# Designing a Minibinder for a HicB Family Antitoxin

The target is a type II toxin-antitoxin system HicB family antitoxin from Bacteroidota.

Target sequence: MKAKKSRITVIIEKTNTGFSAYAKETNGLATVGSSISELKENFNEVLQYHVEYLQEKGETVTIGDFELSYEIDLEQVFDYFNVINKSAFAEHYAEINQSLFRQYTKGLAPLSGDKMEQISKGLHKLANELSDLTLV

Starting binder, 69 residues: SRESLYRRYAKHVLRAIKNPEARRQAVAFFKALAGEDELGREIIRLLEEDDEESAEEAERLIERLIRRQ

In silico complex, binder last:
Amino acid sequence: MKAKKSRITVIIEKTNTGFSAYAKETNGLATVGSSISELKENFNEVLQYHVEYLQEKGETVTIGDFELSYEIDLEQVFDYFNVINKSAFAEHYAEINQSLFRQYTKGLAPLSGDKMEQISKGLHKLANELSDLTLV
Amino acid sequence: SRESLYRRYAKHVLRAIKNPEARRQAVAFFKALAGEDELGREIIRLLEEDDEESAEEAERLIERLIRRQ
């Protein structure tokens, strides 16, 4: 029987020197990193410290009882991945009007859950197409 | 082991000290680990002032805590 895992939502924010992350539901879980990869490694370490603390208090938990879900806002994704041309992405992957997409990335227009999912699917489509290619 | 976790977490606090949001969150858990340790309490007071000069002084104290034997 697979037990349900406690979900931890981790908010990633771009900083001057990299990224910061903190848990939305749990006070005291936070870290920084110079890259998203490093940030995830550091957050796993912080989670481990938290689990050790709970175990010392007598709780029967392990690191495997938790599942991390990382979130980053739209503007920061495209600011970090600035190699992606916003207009071309909007047209060819997200299928959203270029001017409206730019407003979304600046937080200047309301962004529905449906539009957020559409943009996310566009990012995944681009990533999958790139990963499927071998240059000759 | 509580003392070992306290010192290991102090290294994480040092890592997070220059980012205000990460620092604030790290302090919350650090409080639970520090208990009545006077050096830890002074570090917490400095970090809660939430300004650069206090954070720089706290950084020096955190380094002292990490090296304390």
């Amino acid at each position: 029987m697979k037990a349900k895992k406690s979900r931890i939502t981790v908010i990633i924010e771009k900083t001057n020197t990299g990224f910061s992350a903190y848990a939305k539901e749990t006070n005291g879980l936070a870290t920084v990193g110079s890259s998203i990869s490093e940030l995830k490694e550091n957050f796993n370490e912080v989670l481990q410290y938290h689990v050790e603390y709970l175990q010392e208090k007598g709780e029967t938990v392990t690191i495997g009882d938790f599942e991390l879900s990382y979130e980053i806002d739209l503007e920061q994704v495209f600011d970090y991945f600035n190699v992606i041309n916003k207009s071309a992405f909007a047209e060819h992957y997200a299928e959203i009007n270029q001017s409206l997409f730019r407003q979304y990335t600046k937080g200047l227009a309301p962004l529905s859950g449906d539009k957020m999912e559409q943009i996310s699917k566009g990012l995944h489509k681009l990533a999958n197409e790139l990963s499927d290619l071998t240059l000759v | 082991s509580r003392e070992s976790l306290y010192r290991r977490y102090a290294k994480h606090v040092l890592r997070a000290i220059k980012n205000p949001e990460a620092r604030r969150q790290a302090v919350a858990f650090f409080k639970a680990l520090a208990g009545e340790d006077e050096l830890g309490r002074e570090i917490i007071r400095l970090l809660e002032e939430d300004d650069e000069e206090s954070a720089e002084e706290a950084e020096r104290l955190i380094e002292r805590l990490i090296r304390r034997q």

The site on the target has two parts. A helix presents Tyr49, His50 and Tyr53 alongside the acidic Glu45, Glu52 and Glu56. Beside it, a loop and strand running from Asn27 to Val32 offer backbone groups for hydrogen bonding. The binder meets both parts mainly with its first two helices.

All structures here are modelled, so every binding effect is a prediction rather than a measurement. Each mutant is made from, and compared with, the working design, meaning the best so far. Mutations are always in the binder.

## 1. Glutamine in place of Ala22

If glutamine is engineered in place of Ala22, the target is predicted to find the binder a looser partner. This alanine, in helix 2, just grazes the target's Ser20, Ala30, Thr31 and Val32. The mutant cannot be placed reliably, but glutamine may be too long for the space.

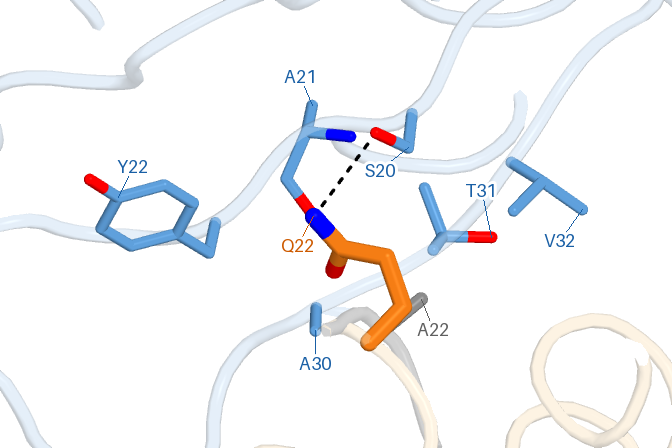
Glutamine (orange) in place of Ala22 (gray), with target residues including Ser20, Ala30, Thr31 and Val32 in blue. Dashes in these pictures mark polar contacts in a single prediction; the text goes by what most predictions agree on, which may be fewer bonds.

## 2. Phenylalanine in place of Ala22, alanine in place of Phe29

Phenylalanine in place of Ala22, together with alanine in place of Phe29, is likely a large setback. Phe29, in helix 2, rests against the target's Gly28, Tyr49, His50 and Tyr53. The pair removes that ring and adds bulk near the target's strands. No dependable pose emerges, and neither mutation can be blamed alone.

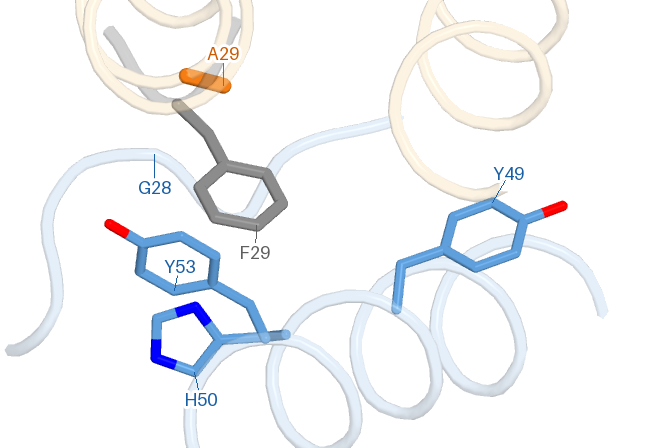
Alanine in place of Phe29, overlaid on the earlier pose, with the target's Gly28, Tyr49, His50 and Tyr53.

## 3. Valine in place of Arg8

Putting valine in place of Arg8 should weaken predicted binding. From helix 1, the arginine lies against the target's Tyr49 and forms a salt bridge with its Glu52. The mutant's position is uncertain, but a short, uncharged valine cannot supply that bridge.

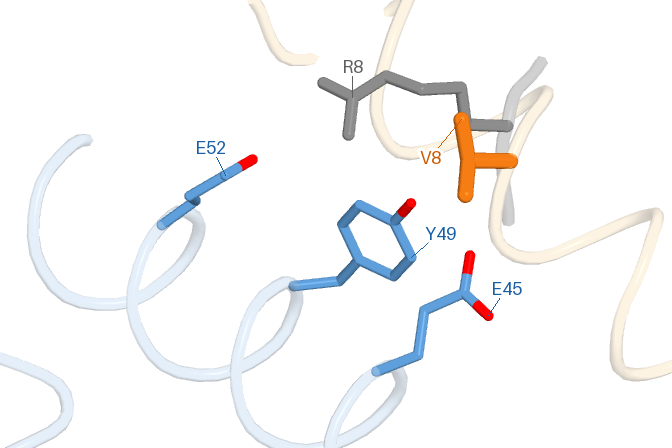
Valine in place of Arg8, near the target's Glu45, Tyr49 and Glu52.

## 4. Glutamate in place of Arg15, histidine in place of Phe29

With glutamate in place of Arg15 and histidine in place of Phe29, the binder is expected to be a looser partner. Arg15, in helix 1, touches the target's Asn42 and pairs with its Glu45. Glutamate could repel that acid, while histidine offers a smaller, more polar ring than phenylalanine. The model gives no trustworthy arrangement, and the two effects cannot be separated.

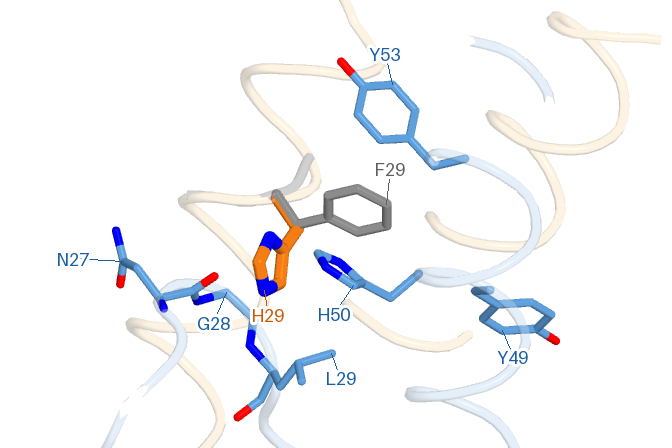
Histidine in place of Phe29, overlaid on the earlier pose, with the target's Gly28, Tyr49, His50 and Tyr53.

## 5. Leucine in place of Gln25

Leucine in place of Gln25 is likely a setback. This helix 2 glutamine hydrogen-bonds to the backbone of the target's Gly28 and touches its Ala30. The new contacts are unresolved, though leucine has no polar group to offer that backbone.

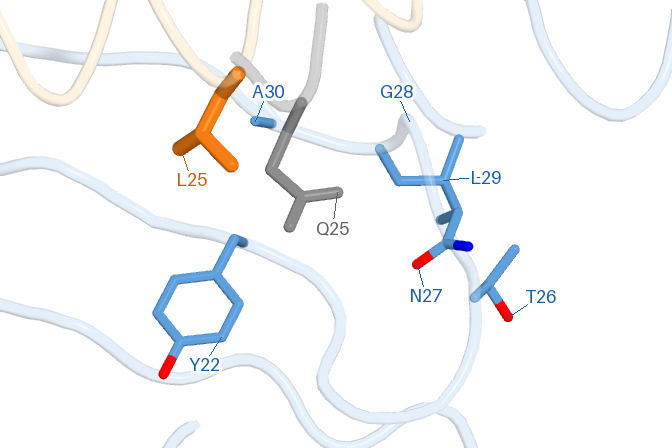
Leucine in place of Gln25, beside the target's Tyr22, Gly28 and Ala30.

## 6. Tryptophan in place of Glu21

Adding tryptophan in place of Glu21 is predicted to make binding weaker. The glutamate, in helix 2, leans on the target's Tyr22. Aromatic rings can stack, but the mutant settles into no convincing pose, so the contacts leave the loss unexplained.

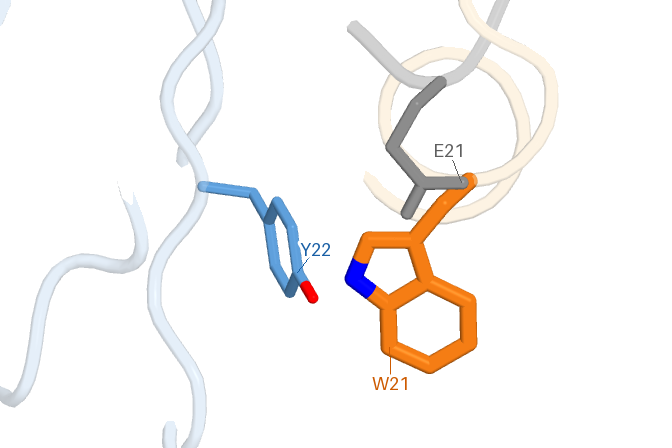
Tryptophan in place of Glu21, next to the target's Tyr22.

## 7. Tryptophan in place of Gln25

If tryptophan goes in place of Gln25, the target is expected to hold the binder more loosely. Where the ring would sit is unclear. Since leucine also fares worse, the surface around the target's Gly28 and Ala30 may prefer a slender polar neighbour to a hydrophobic one.

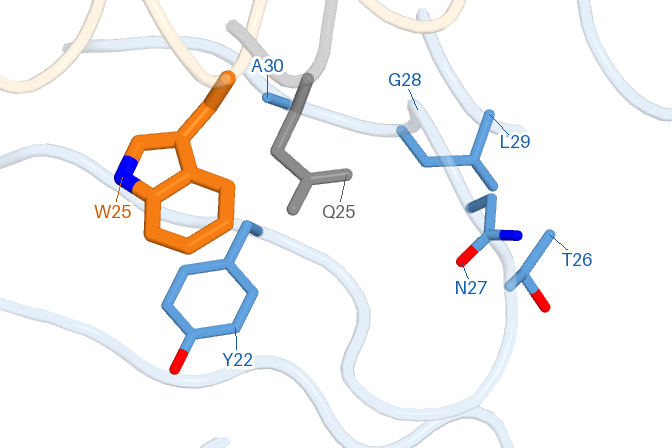
Tryptophan in place of Gln25, beside the target's Tyr22, Gly28 and Ala30.

## 8. Isoleucine in place of Leu5

Isoleucine in place of Leu5 is likely an improvement, and it enters the working design. In helix 1, leucine contacts the target's Tyr49, Glu52 and Tyr53, whereas isoleucine keeps only the first two.

The gains lie elsewhere. The binder's Tyr9 adds a hydrogen bond to the backbone of the target's Ala30, while its His12 and Phe29 gain packing against the target's Glu45 and Leu29, respectively. Moving the side chain's branch point may let the whole interface settle better.

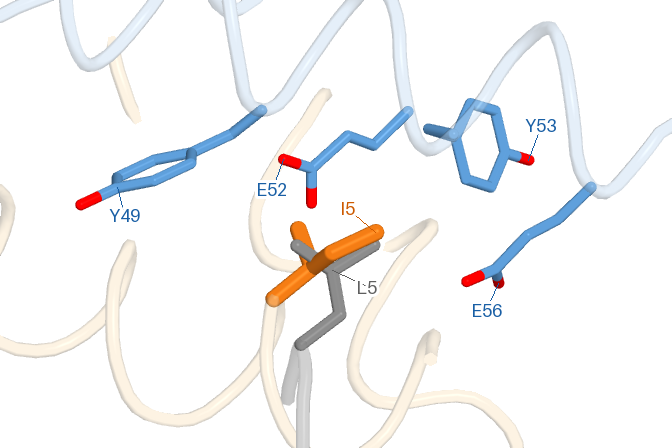
Isoleucine in place of Leu5, with the target's Tyr49, Glu52, Tyr53 and Glu56.

## 9. Arginine in place of His12

Introducing arginine in place of His12 should make predicted binding much weaker. This helix 1 histidine now hydrogen-bonds to the target's Thr31 and Glu45, amid its Asn42, Val46 and Tyr49. The mutant has no reliable pose. Arginine may be too long to fit between strand and helix, despite the nearby acid.

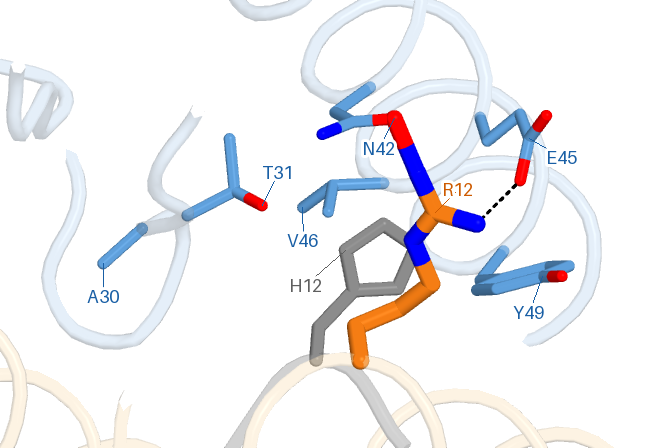
Arginine in place of His12, among the target's Thr31, Asn42, Glu45, Val46 and Tyr49.

## 10. Leucine in place of Ile62

With leucine in place of Ile62, the target is predicted to find the binder a tighter partner, and the mutation is kept. Neither side chain makes steady contact with the target from this helix 4 position. The binder's Ile5 gains contact with the target's Tyr53, while its Arg2 loses a backbone hydrogen bond to the target's Glu56. Altered packing within the binder is possible, but the contacts do not establish a cause.

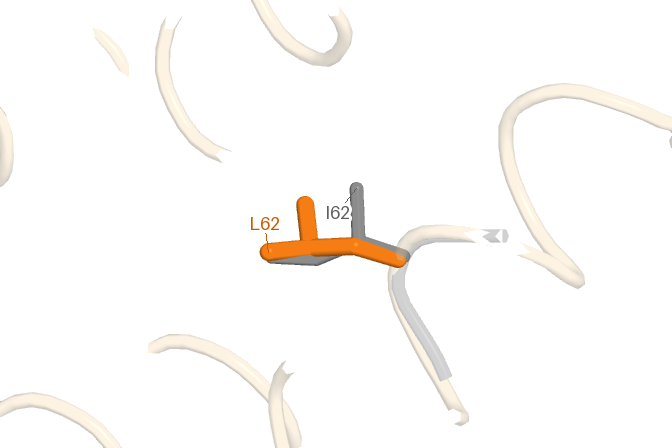
Leucine in place of Ile62, with no target residue close enough to show.

## 11. Threonine in place of Phe29

Threonine in place of Phe29 is likely a major setback. The ring spans the target's loop, at Gly28 and Leu29, and its helix, at Tyr49, His50 and Tyr53. The mutant's placement is doubtful, but a small polar side chain probably cannot fill that space.

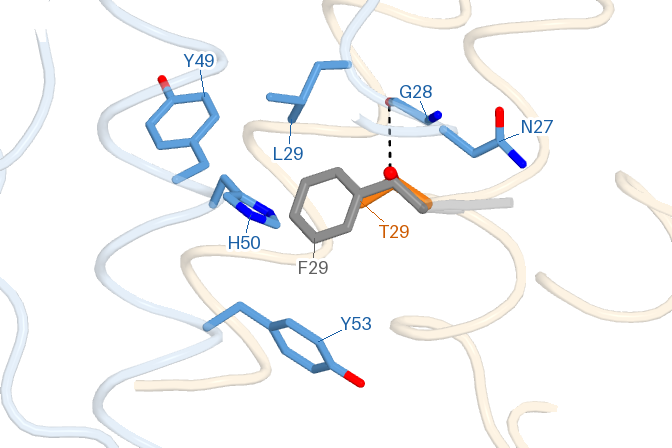
Threonine in place of Phe29, facing the target's Gly28, Leu29, Tyr49, His50 and Tyr53.

## 12. Lysine in place of Arg2, asparagine in place of His12

Adding lysine in place of Arg2 and asparagine in place of His12 should tighten predicted binding, and both join the working design. In the binder's opening loop, Arg2 has by now paired with the target's Glu52, whereas lysine finds no lasting partner.

Asn12 gives up histidine's packing and its bond to the target's Glu45, but keeps the hydrogen bond to the target's Thr31 and adds one to the backbone of its Ala30. The binder's Ile5 also reaches the target's Glu56, and its Arg15 packs against and hydrogen-bonds to the target's Asn42. A compact amide plausibly suits the strand, although neither mutation is tested alone.

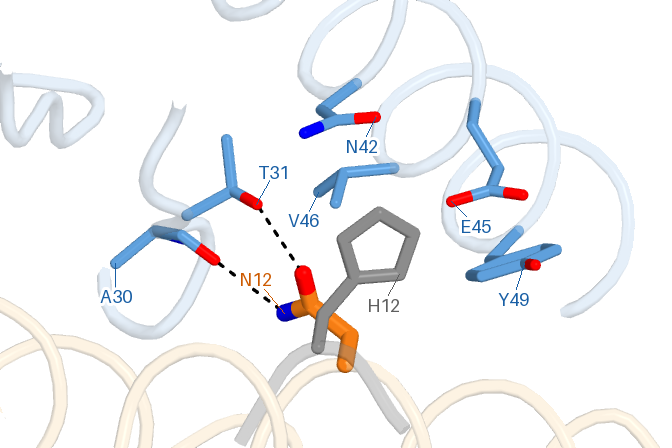
Asparagine in place of His12, with the target's Ala30, Thr31, Asn42 and Glu45.

## 13. Histidine in place of Ala28

If histidine is built in place of Ala28, the binder is predicted to become a looser partner. The helix 2 alanine touches the target's Asn27, while histidine hydrogen-bonds to that residue and contacts the adjacent Gly28. However, the binder's Tyr9 loses its bond to the target's Ala30, and its Ala16 leaves the target's Val32. These losses may outweigh the local gain.

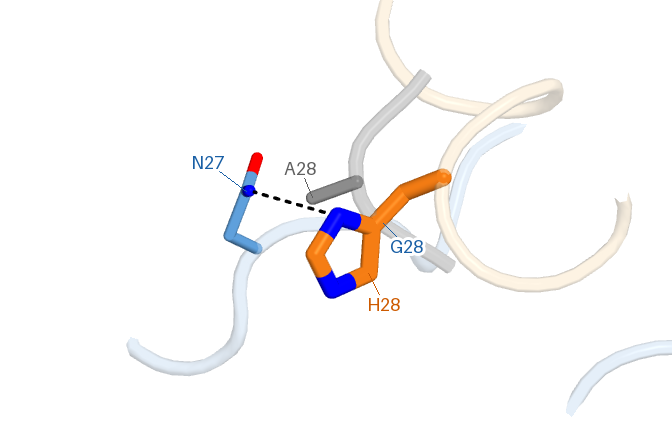
Histidine in place of Ala28, beside the target's Asn27 and Gly28.

## 14. Threonine in place of Arg15

Threonine in place of Arg15 is likely a severe setback. The arginine now hydrogen-bonds to the target's Thr31 and Asn42, lies against its Val32 and forms a salt bridge with its Glu45. The modelled complex is uncertain, but threonine is uncharged and presumably too short to sustain this network.

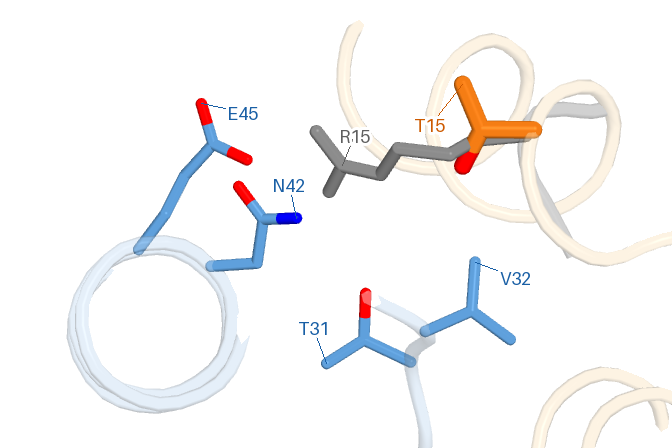
Threonine in place of Arg15, overlaid on the earlier pose, with the target's Thr31, Val32, Asn42 and Glu45.

## 15. Glycine in place of Ala22

Putting glycine in place of Ala22 is expected to make binding far weaker. Glycine still brushes the target's Ser20, Ala30 and Val32, though no longer Thr31, and the binder's Asn19 gains contact with the target's Thr15. Yet the binder's Tyr9 loses its bond to the target's Ala30, and its Ala28 parts from the target's Asn27. Glycine may destabilize helix 2, whereas alanine is both small and helix-favoring.

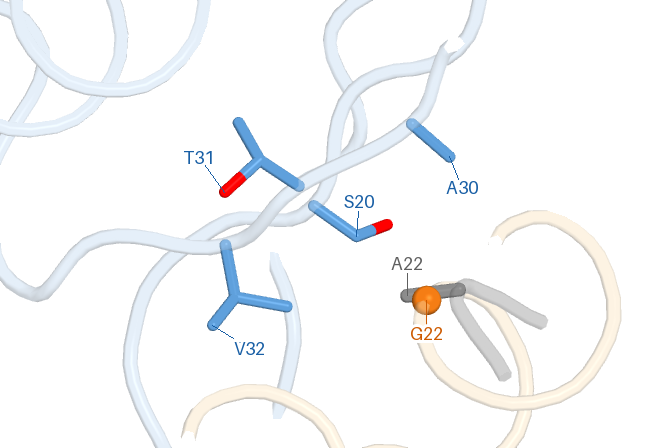
Glycine in place of Ala22, near the target's Ser20, Ala30, Thr31 and Val32.

## 16. Lysine in place of Phe29

With lysine in place of Phe29, the target is predicted to find a much looser partner. Lysine still touches the target's Gly28 and hydrogen-bonds to its His50, but the rest of the ring's packing disappears. The binder's Ile5 also loses the target's Tyr49 and Tyr53, and its Tyr9 loses the bond to the target's Ala30. A polar contact seems poor compensation for aromatic packing.

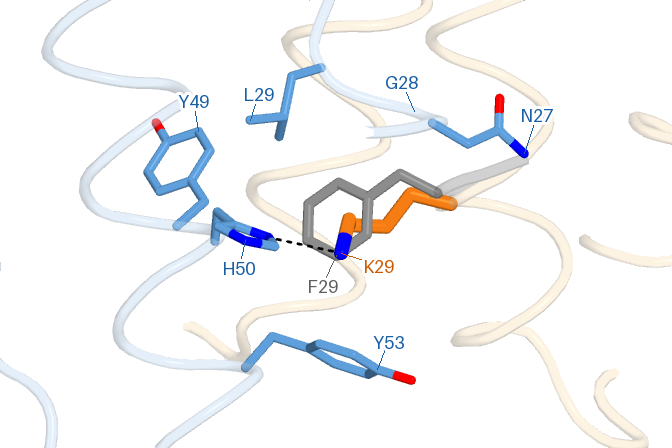
Lysine in place of Phe29, among the target's Gly28, Tyr49, His50 and Tyr53.

## 17. Tyrosine in place of Phe29

Tyrosine in place of Phe29 is likely a large setback. It keeps most of the ring's contacts and hydrogen-bonds to the target's His50, but loses the target's Tyr49. The binder's Ile5, Tyr9 and Ala16 also lose contacts with the target's Tyr49, Ala30 and Val32, respectively. Accommodating even one hydroxyl may shift the binder.

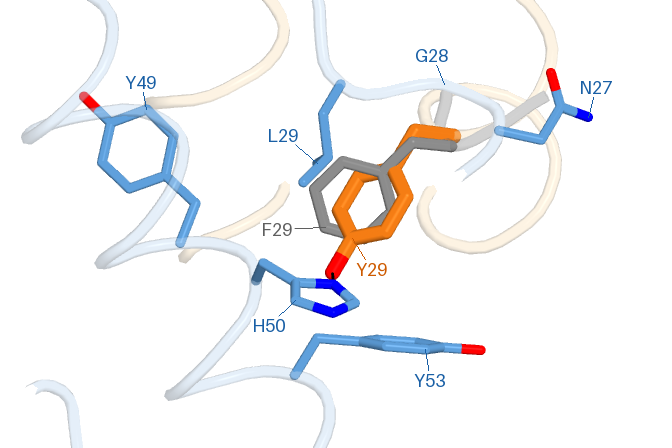
Tyrosine in place of Phe29, with the target's Gly28, Leu29, Tyr49, His50 and Tyr53.

## 18. Isoleucine in place of Ala28

Adding isoleucine in place of Ala28 should weaken predicted binding. Isoleucine contacts the target's Gly28 as well as Asn27, and the binder's Gln25 moves from the target's Tyr22 to its Gly28 and Ala30. As with histidine here, the binder's Tyr9 and Ala16 lose their holds on the target's strand, suggesting that bulk is the problem.

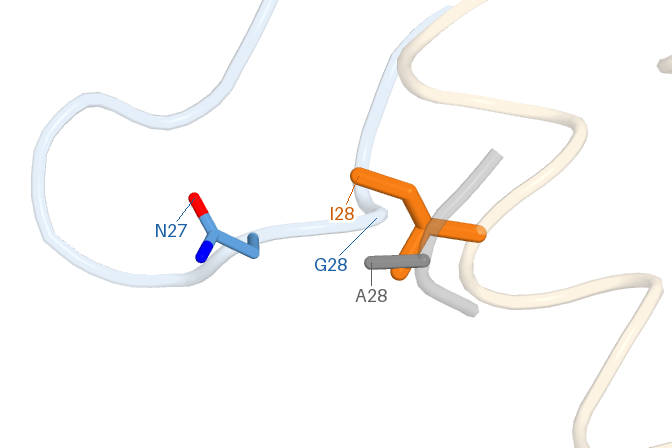
Isoleucine in place of Ala28, beside the target's Asn27 and Gly28.

## The final design

The best design is mutant 12, which carries Lys2, Ile5, Asn12 and Leu62. It is predicted to be far better than the start, and its interface is modelled with confidence.

Final sequence: SKESIYRRYAKNVLRAIKNPEARRQAVAFFKALAGEDELGREIIRLLEEDDEESAEEAERLLERLIRRQ

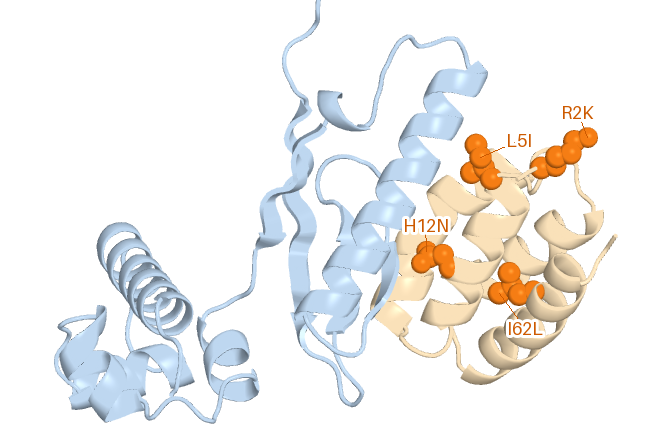
The final complex, with the target pale blue, the binder pale orange and side chains that differ from the start as orange spheres.

## What this target wants

Against the target's helix, the predictions favor hydrophobic packing flanked by positive charge. The binder's Phe29 and Ile5 cover the target's Tyr49 and Tyr53, with its Ala32 and Leu33 also meeting the latter. Its Arg8 and Arg15 pair with the target's Glu52 and Glu45.

Along the target's loop and strand, they favor backbone hydrogen bonds from the binder's Tyr9 and Asn12, alanine at binder positions 22 and 28, and the polar Glu21 and Gln25. Away from the interface, they prefer leucine at binder position 62.

They disfavor smaller or more polar replacements for the binder's Phe29, short side chains at 8 or 15, arginine at 12, glycine at 22, bulk at 22 or 28, and large hydrophobic residues at 21 or 25. Judge any new contact by what happens to the rest of the interface.